The target is the Transcriptional coactivator p15 (PC4) C-terminal domain-containing protein from Leptospirillum sp. Group III.

Target sequence: MNDLQQKASELRSTLPKTGGGTAPVDQGIRLATFQRPEGELRLTWNTYEGRPYIRFQLWSKGEDGSFWPVKGQGFTIKIKELPDLAEGVSRALDMALKETASNPPTPRSSFEGTDLF

Starting binder: NSDDDDDDELIALALALIEIFVIVLKEKGHEKAEEAEKMLEKIKKEFKSGKISKKTKIRILKKYLEYMQKIAKEM

Co-folded model of the target and the binder:
């Protein structure tokens, strides 16, 4: 079962239609949305000719509340690149922990055995 | 927005990456796919509870991403 396809369908059904033209349909499955002053940055799961890929794409919000992709403000990530991206995000998480450690808490020997397994 | 919004976006990005890895594992029929999905559901539920600090969320996500990277390198 593909729970993300269901979530994307729910989000699409809630998007308003504008009277000033047909707002484009975001074909990807929405994985995350990051708020920006002029709109939002969307992270989506996409498929082209049976091949999946990930896309970050900026969408601007028009005066009528509709969203339109901003050309030139997006990029794709191939599935094979995900391990490298995850390493980068993991390093960013480390840096965020170090910034909050300017007055460090008493750690329980770093990451004590969390319940993740 | 406050300075805390940067940490919130990093947390959201890490969660999205974990979701992507779970999708990939499920599509490939990987033996760890069900375990990974259950762990992700547990994390999402706990994060919504409001009882976990951002620092603790970051630690949990870092550890889970490392687990996912290890699996991904084997595929």

Every structure and every binding effect described here is computed, not measured at the bench.

### Candidate 1: A16L, F21Q, R59S

The template here is the starting binder. On its helix 1, A16 sits against target L31, and F21 lies against L82 and A86. R59, on helix 3, contacts L97. The three swaps make A16 bulkier, F21 polar and R59 short and neutral.

Together they are predicted to be severely damaging, and the template stays. The model no longer places the binder reliably, so new contacts can't be read. One plausible factor is the polar glutamine replacing an aromatic ring beside L82, but the set doesn't isolate it.

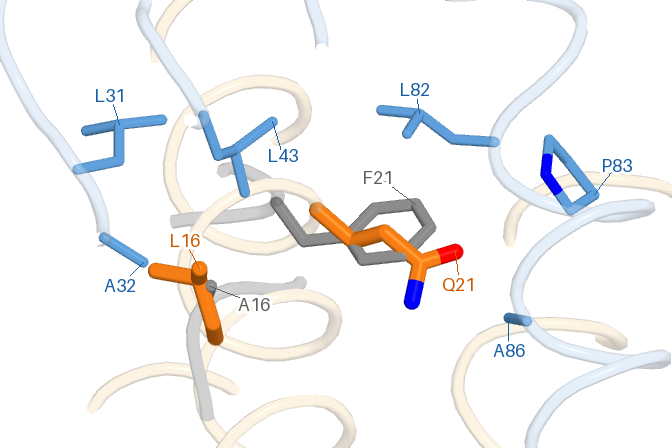
A16L and F21Q with target residues L31, A32, L43, L82, P83 and A86; old side chains are gray, new ones orange and the target's blue. Only one of the repeated predictions is pictured each time, with dashes for its possible hydrogen bonds; the text goes by what most predictions agree on, which may be fewer bonds.

### Candidate 2: E27V, M39E, K42Y

E27, near the end of helix 1, only grazes target W45. M39 and K42 are on helix 2 and have no lasting contact with the target. The swaps remove a charge at 27, add one at 39 and put an aromatic ring at 42.

Predicted affinity decreases, so the template is unchanged. None of the three new side chains settles against the target. The contacts offer no explanation for the loss.

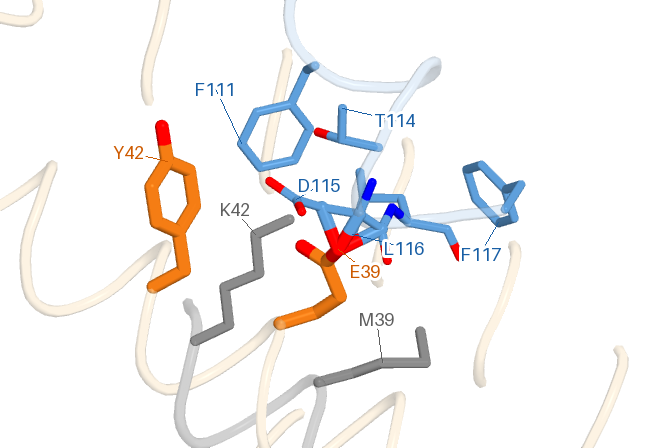
M39E and K42Y, drawn with target residues F111, T114, D115, L116 and F117.

### Candidate 3: L10G, Y64M

L10, early in helix 1, packs against A92 and L93 on a target helix. Y64, on helix 3, makes no steady contact. One swap strips position 10 of its side chain, and the other trades tyrosine for methionine.

This pair is expected to reduce affinity greatly, and the template holds. The predicted placement becomes unreliable. Glycine has no side chain to cover A92 and L93, which probably hurts, though Y64M could contribute too.

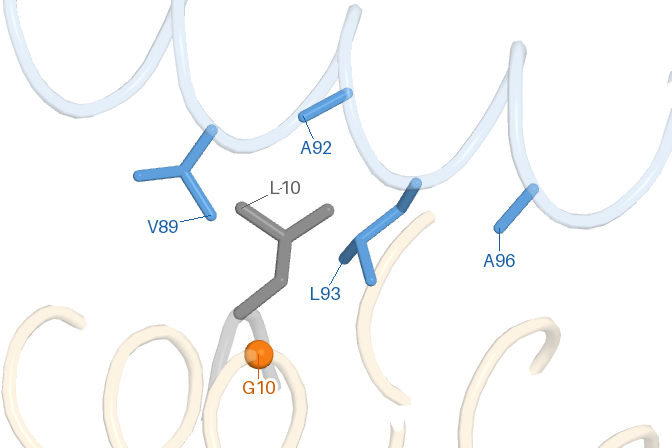
L10G, shown with target residues V89, A92, L93 and A96.

### Candidate 4: I23A, R59A

I23 on helix 1 rests on W45, a strand residue of the target. R59 on helix 3 lies along L97. Both become alanine.

The double swap is predicted to be damaging, and it isn't carried forward. Oddly, both alanines still touch the same partners, and binder M39 picks up F117. A likely reason is that the smaller side chains bury less surface against W45 and L97, but the pair can't say which matters more.

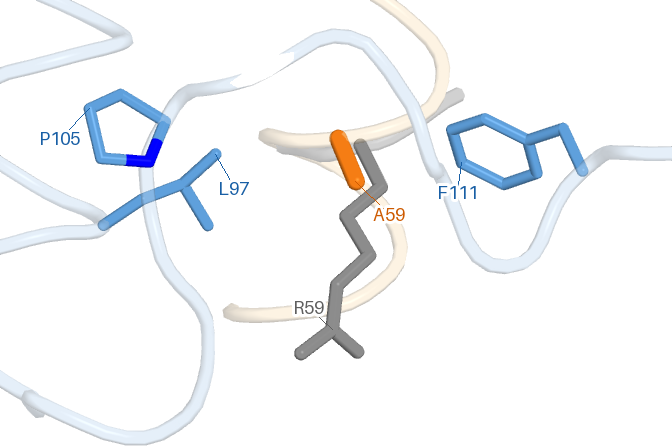
R59A, shown with target residues L97, P105 and F111.

### Candidate 5: E9R, L17I, K26G

E9 opens helix 1 by packing on F34 and forming a salt bridge with target R36. L17, two turns further along, contacts L85, A86 and V89. K26 just brushes target M1. The swaps reverse the charge at 9, reshape the side chain at 17 and remove it at 26.

Predicted affinity decreases sharply, and the template remains in place. No dependable set of contacts survives in the model. Arginine at 9 would face R36 with like charge, a reasonable suspect among three simultaneous changes.

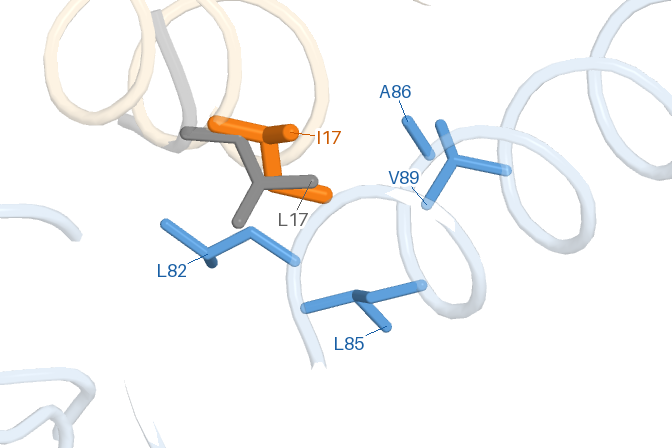
L17I, shown with target residues L82, L85, A86 and V89.

### Candidate 6: A16V, I23L, V24I

All three positions are on helix 1. A16 touches L31, I23 touches W45, and V24 touches W45 and I79. Each swap keeps the residue hydrophobic and changes only its size or branching.

Even so, the set is predicted to be damaging, and the template stays. V16 gains L43, but L23 loses its steady contact and I24 keeps only I79. Neighboring I20 and F21 also lose contacts with L82 and A86. The likely issue is fit rather than polarity, with W45 left less covered.

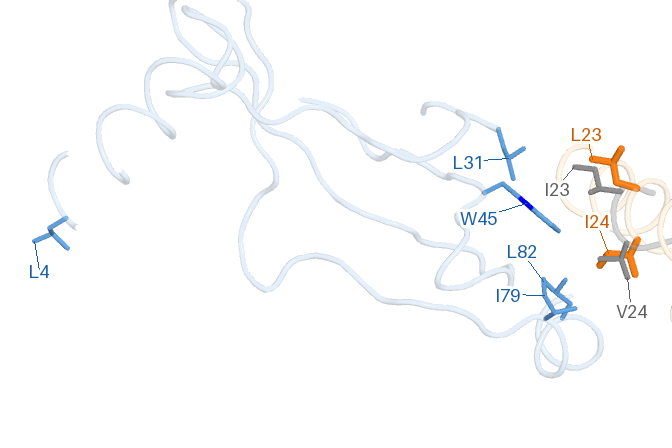
V24I and I23L, drawn with target residues L4, L31, W45, I79 and L82.

### Candidate 7: L17P, R59K

L17 again starts out against L85, A86 and V89, and R59 against L97. Here position 17 becomes proline, and position 59 keeps its positive charge as lysine.

The result is expected to reduce affinity greatly, so the template doesn't change. The modelled placement is too uncertain to list contacts. Proline in the middle of a helix tends to disrupt it, which probably accounts for much of the damage, although R59K is not tested separately.

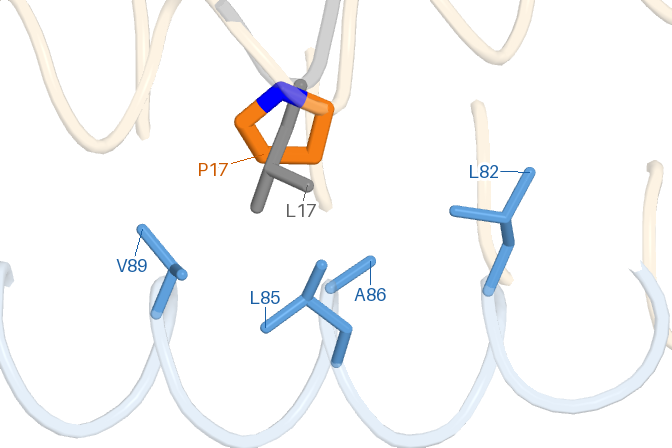
L17P, shown with target residues L82, L85, A86 and V89.

### Candidate 8: A12K, E66D

A12 on helix 1 has only a marginal contact with F34. E66 on helix 3 has a similarly slight one with S90. The swaps give position 12 a long, charged side chain and shorten the acid at 66.

This pair is predicted to be advantageous, and both swaps enter the template. K12 now packs on A32 and F34 and hydrogen-bonds to the backbone of T33. D66 hydrogen-bonds to S90, and nearby K62 gains both packing and a hydrogen bond there. The longer lysine probably helps by reaching a strand that alanine couldn't, but the two swaps are not separated.

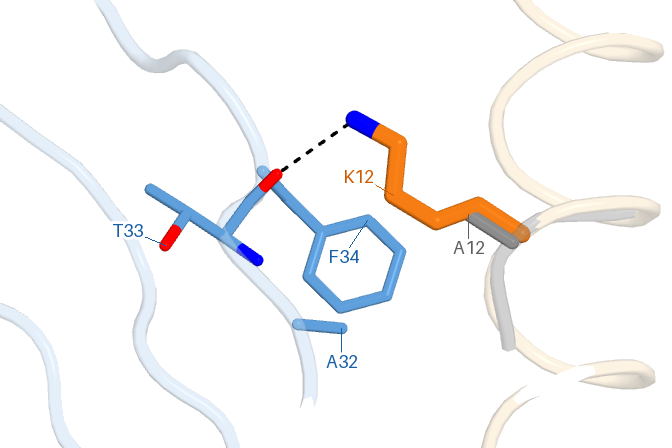
A12K, shown with target residues A32, T33 and F34.

### Candidate 9: I23Y, E27Y, E35F

In the updated template, I23 still packs on W45, while E27 lightly touches W45 and P52. E35 on helix 2 grazes L116. All three become aromatic.

Predicted affinity decreases, and the template is retained. Yet Y23 reaches both L31 and W45, and Y27 packs on P52 and hydrogen-bonds to the backbone of G50. Only F35 ends up without a steady contact. The contact list looks richer at two positions, so it doesn't explain the loss.

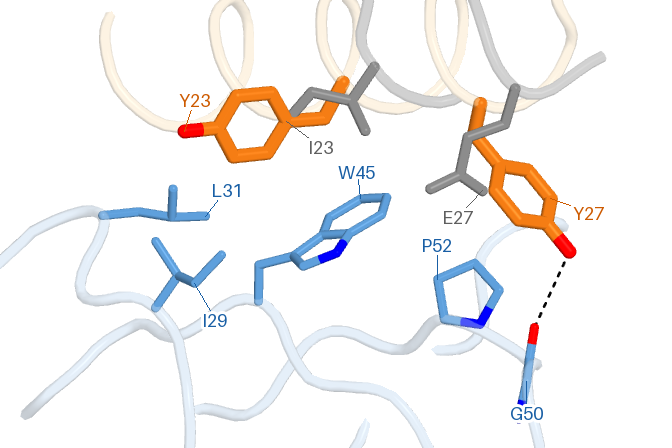
I23Y and E27Y, drawn with target residues I29, L31, W45, G50 and P52.

### Candidate 10: L17I, F21L, I58T

L17 packs on L85, A86 and V89, F21 on L82 and A86, and helix 3 residue I58 on L93 and L97. The swaps are modest at 17, remove a ring at 21 and add a hydroxyl at 58.

The trio is predicted to be tolerated, with no real change, and the template stays as it was. I17 and T58 keep all their partners, L21 keeps L82, and Q69 gains a hydrogen bond to the backbone of P83. Most of the greasy contact is preserved, which probably explains the neutral result. It also makes L17I alone a less likely culprit in candidate 5.

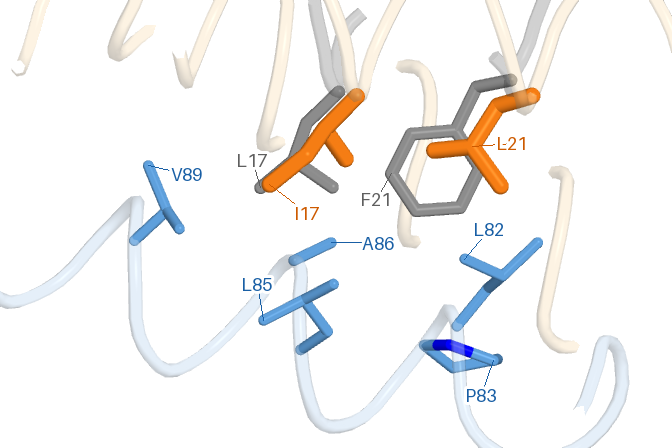
L17I and F21L, drawn with target residues L82, P83, L85, A86 and V89.

### Candidate 11: E19A, K55R

E19 on helix 1 has no steady target contact at this stage. K55, at the start of helix 3, packs on T100. The first swap removes a charge, and the second keeps one.

Affinity is predicted to stay about level, so neither swap is adopted. A19 remains without a contact, while R55 hydrogen-bonds to T100 and to the backbone of L97. Retaining the positive charge likely makes K55R an easy substitution, even if the extra hydrogen bonds bring no visible gain.

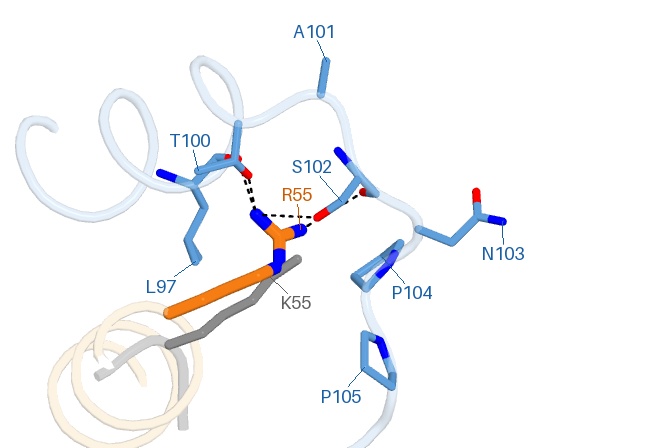
K55R, shown with target residues L97, T100, A101, S102, N103, P104 and P105.

### Candidate 12: S53R, K62R

S53, in a loop, slightly touches T106. K62 on helix 3 does far more: it packs on S90, L93 and D94, hydrogen-bonds to S90 and pairs with D94 in a salt bridge. Both positions become arginine.

The change is predicted to be neutral, and the template is kept. R62 preserves the packing and the salt bridge, but its hydrogen bond to S90 disappears, as does the one from D66. R53 packs on target R108. Conserving the charge opposite D94 probably offsets the lost hydrogen bonds.

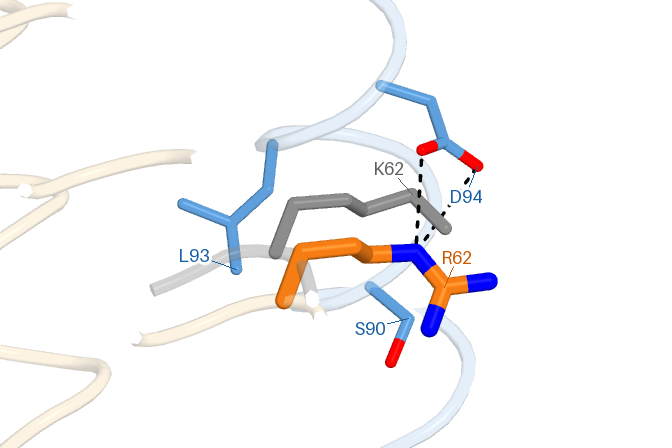
K62R, shown with target residues S90, L93 and D94.

### Candidate 13: K42F, Q69V

K42 on helix 2 now packs on F111, and Q69 on helix 3 packs on A86. Both swaps replace a polar side chain with a hydrophobic one.

Predicted affinity barely moves, and the template carries on unchanged. F42 loses its contact, while V69 holds A86 and adds E87. K73 gains a salt bridge with E87, but K55 loses T100 and K62 loses its packing on S90. Gains and losses may simply cancel out.

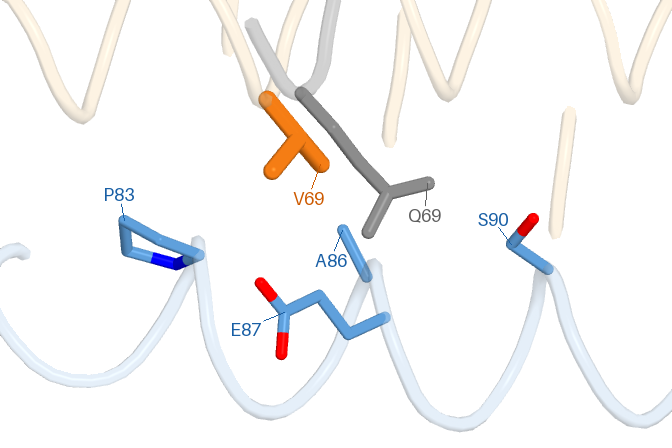
Q69V, shown with target residues P83, A86, E87 and S90.

### Candidate 14: D3M, I20A, L61A

D3, near the start of the binder, has no steady contact. I20 on helix 1 is well engaged, touching L31, W45, I54 and L82. L61 on helix 3 only brushes L93. The swaps remove a negative charge at 3 and trim two large side chains to alanine.

The set is expected to enhance affinity, and all three swaps join the template. M3 now lightly touches E99, A20 keeps only W45, and Q69 packs on P83 and hydrogen-bonds to its backbone. K62 no longer packs on S90. Removing an acid near E99 may ease repulsion, but the contacts don't really account for a gain after I20 gives up so much.

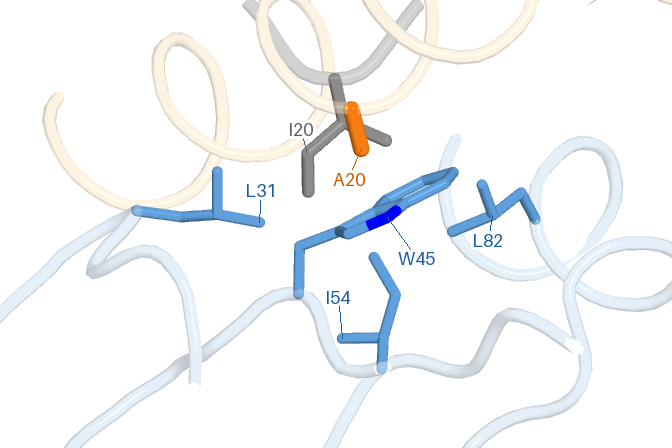
I20A, shown with target residues L31, W45, I54 and L82.

### Candidate 15: D7S, V24F

D7 on helix 1 grazes A96, and V24 packs on W45. One swap removes a charge, while the other introduces an aromatic ring.

The pair is predicted to be tolerated, with no meaningful shift, so the template stands. S7 still grazes A96. F24 keeps W45 and adds I79, and new contacts appear from E27 to W45, M39 to L116 and I52 to S109. Phenylalanine is hydrophobic like valine, which likely makes it acceptable beside W45.

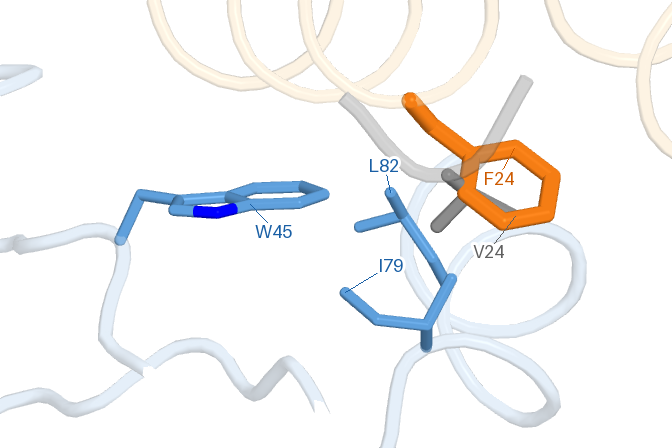
V24F, shown with target residues W45, I79 and L82.

### Candidate 16: E27I, K73M

E27 lightly touches W45 and P52. K73, near the end of helix 3, packs on P83. Both charged residues become hydrophobic.

No clear change in affinity is predicted, and the template is not replaced. I27 packs more firmly on W45, and M73 stays on P83. Contact with P83 probably depends little on lysine's charge, since methionine maintains it.

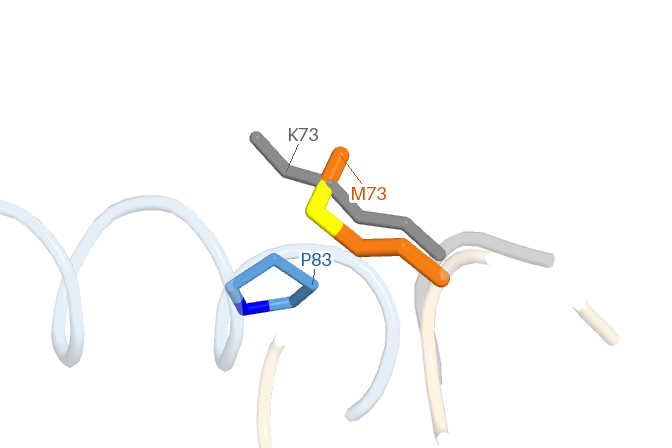
K73M, shown with target residue P83.

### Candidate 17: E31K, I58L, Q69I

E31, in a loop, is away from the target. I58 packs on L93 and L97. Q69 packs on P83, A86 and E87 and hydrogen-bonds to the backbone of P83. The swaps reverse a charge, shift a branch point and make position 69 hydrophobic.

Predicted affinity is essentially unchanged, leaving the template as it was. L58 trades L93 for A96, and I69 gives up P83 along with the hydrogen bond. Meanwhile, K73 forms a salt bridge with E87, and I60 reaches L116. The new salt bridge may compensate for the lost hydrogen bond.

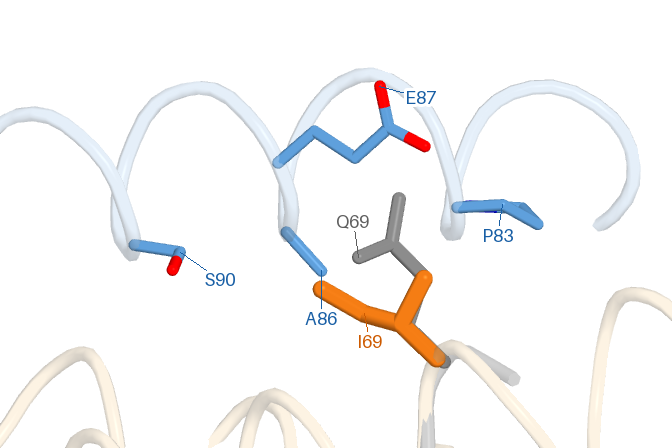
Q69I, shown with target residues P83, A86, E87 and S90.

### Candidate 18: L10Q, E19G, K62R

L10 packs on A92 and L93, and E19 now packs on L31. K62 packs on L93 and D94, with a hydrogen bond to S90 and a salt bridge to D94. The swaps make position 10 polar, empty position 19 and exchange one cation for another at 62.

Together they are predicted to be damaging, and the template survives. Q10 has only faint contacts with V89, A92 and L93, and G19 has none. R62 keeps the salt bridge. A polar side chain suits the greasy A92/L93 patch poorly, so L10Q is a likely contributor, with E19G not ruled out.

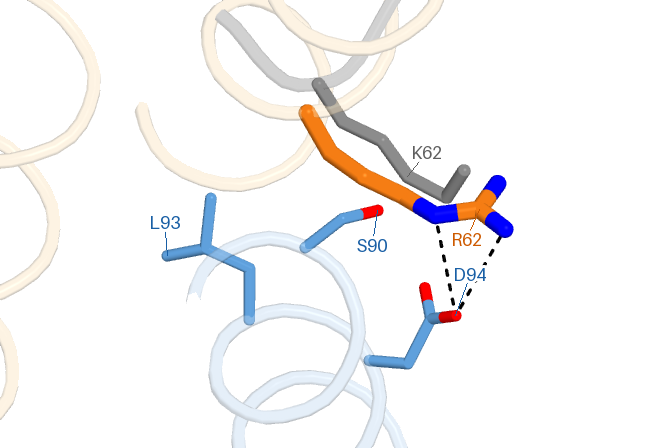
K62R, shown with target residues S90, L93 and D94.

### Candidate 19: E46M, I58L, Q69I

E46 on helix 2 has no steady target contact. I58 and Q69 begin with the same partners as in candidate 17, and both receive the same replacements again, this time alongside methionine at 46.

The outcome is predicted to be neutral, and the template is not updated. M46 stays clear of the target, L58 again sits on A96 and L97, and I69 again keeps A86 and E87. K73 regains its salt bridge with E87, and A61 packs on L93. As before, that salt bridge may make up for the lost hydrogen bond at P83.

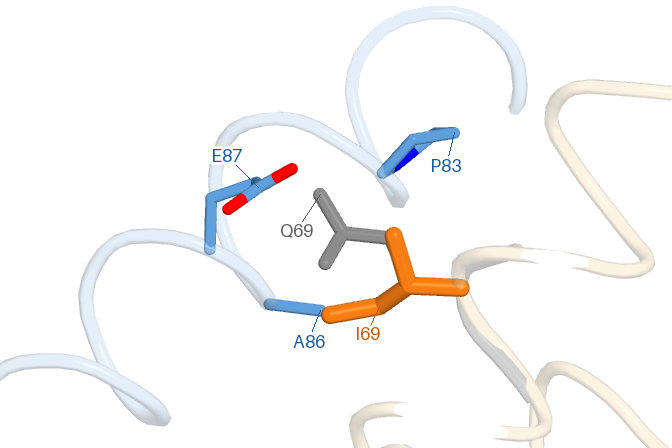
Q69I, shown with target residues P83, A86 and E87.

### Where the design ends up

The best design is the template from candidate 14, carrying D3M, A12K, I20A, L61A and E66D. Its affinity is predicted to be far better than the starting binder's.

Final binder: NSMDDDDDELIKLALALIEAFVIVLKEKGHEKAEEAEKMLEKIKKEFKSGKISKKTKIRIAKKYLDYMQKIAKEM

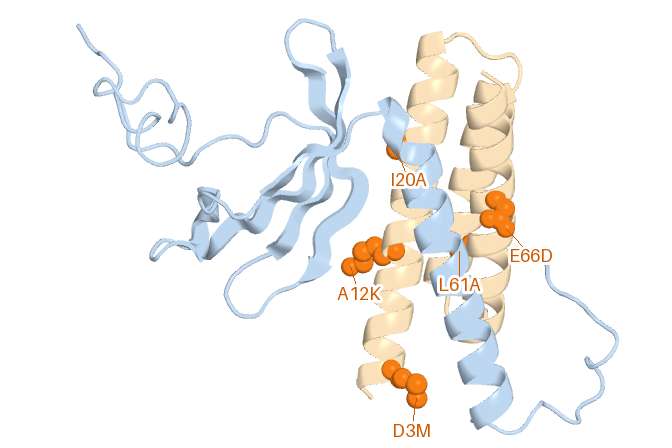
The whole final complex, with the target pale blue, the binder pale orange and the side chains that differ from the start shown as orange spheres.

### What this target wants from a binder

The predictions favor a hydrophobic stripe on helix 1. Position 10 should stay greasy against A92 and L93, since both glycine and glutamine appear in losing sets. Position 17 accepts leucine and, in one neutral set, isoleucine; proline is best avoided. Position 21 seems to need a hydrophobic side chain near L82, with leucine tolerated and glutamine suspect.

Around L31 and W45, fit matters as much as greasiness. Larger residues at 16 and every replacement tried at 23 fall in losing sets, so A16 and I23 are the safer choices. Position 24 tolerates phenylalanine, and alanine at 20 belongs to a winning set, so more bulk is not automatically better.

Charge helps at the edges. The predictions favor keeping E9 opposite R36, lysine at 12 to reach the A32–F34 strand, and a cation at 62 opposite D94, where arginine also looks workable. Aspartate at 66 can hydrogen-bond to S90, though its benefit was never separated from that of K12.

Helix 3 is more forgiving at 58, 69 and 73, where several replacements are neutral. R59 deserves more caution: serine, alanine and lysine all occur in losing sets, always with another suspect present. Since most swaps were tested in groups, these are leanings to test one at a time, not settled rules.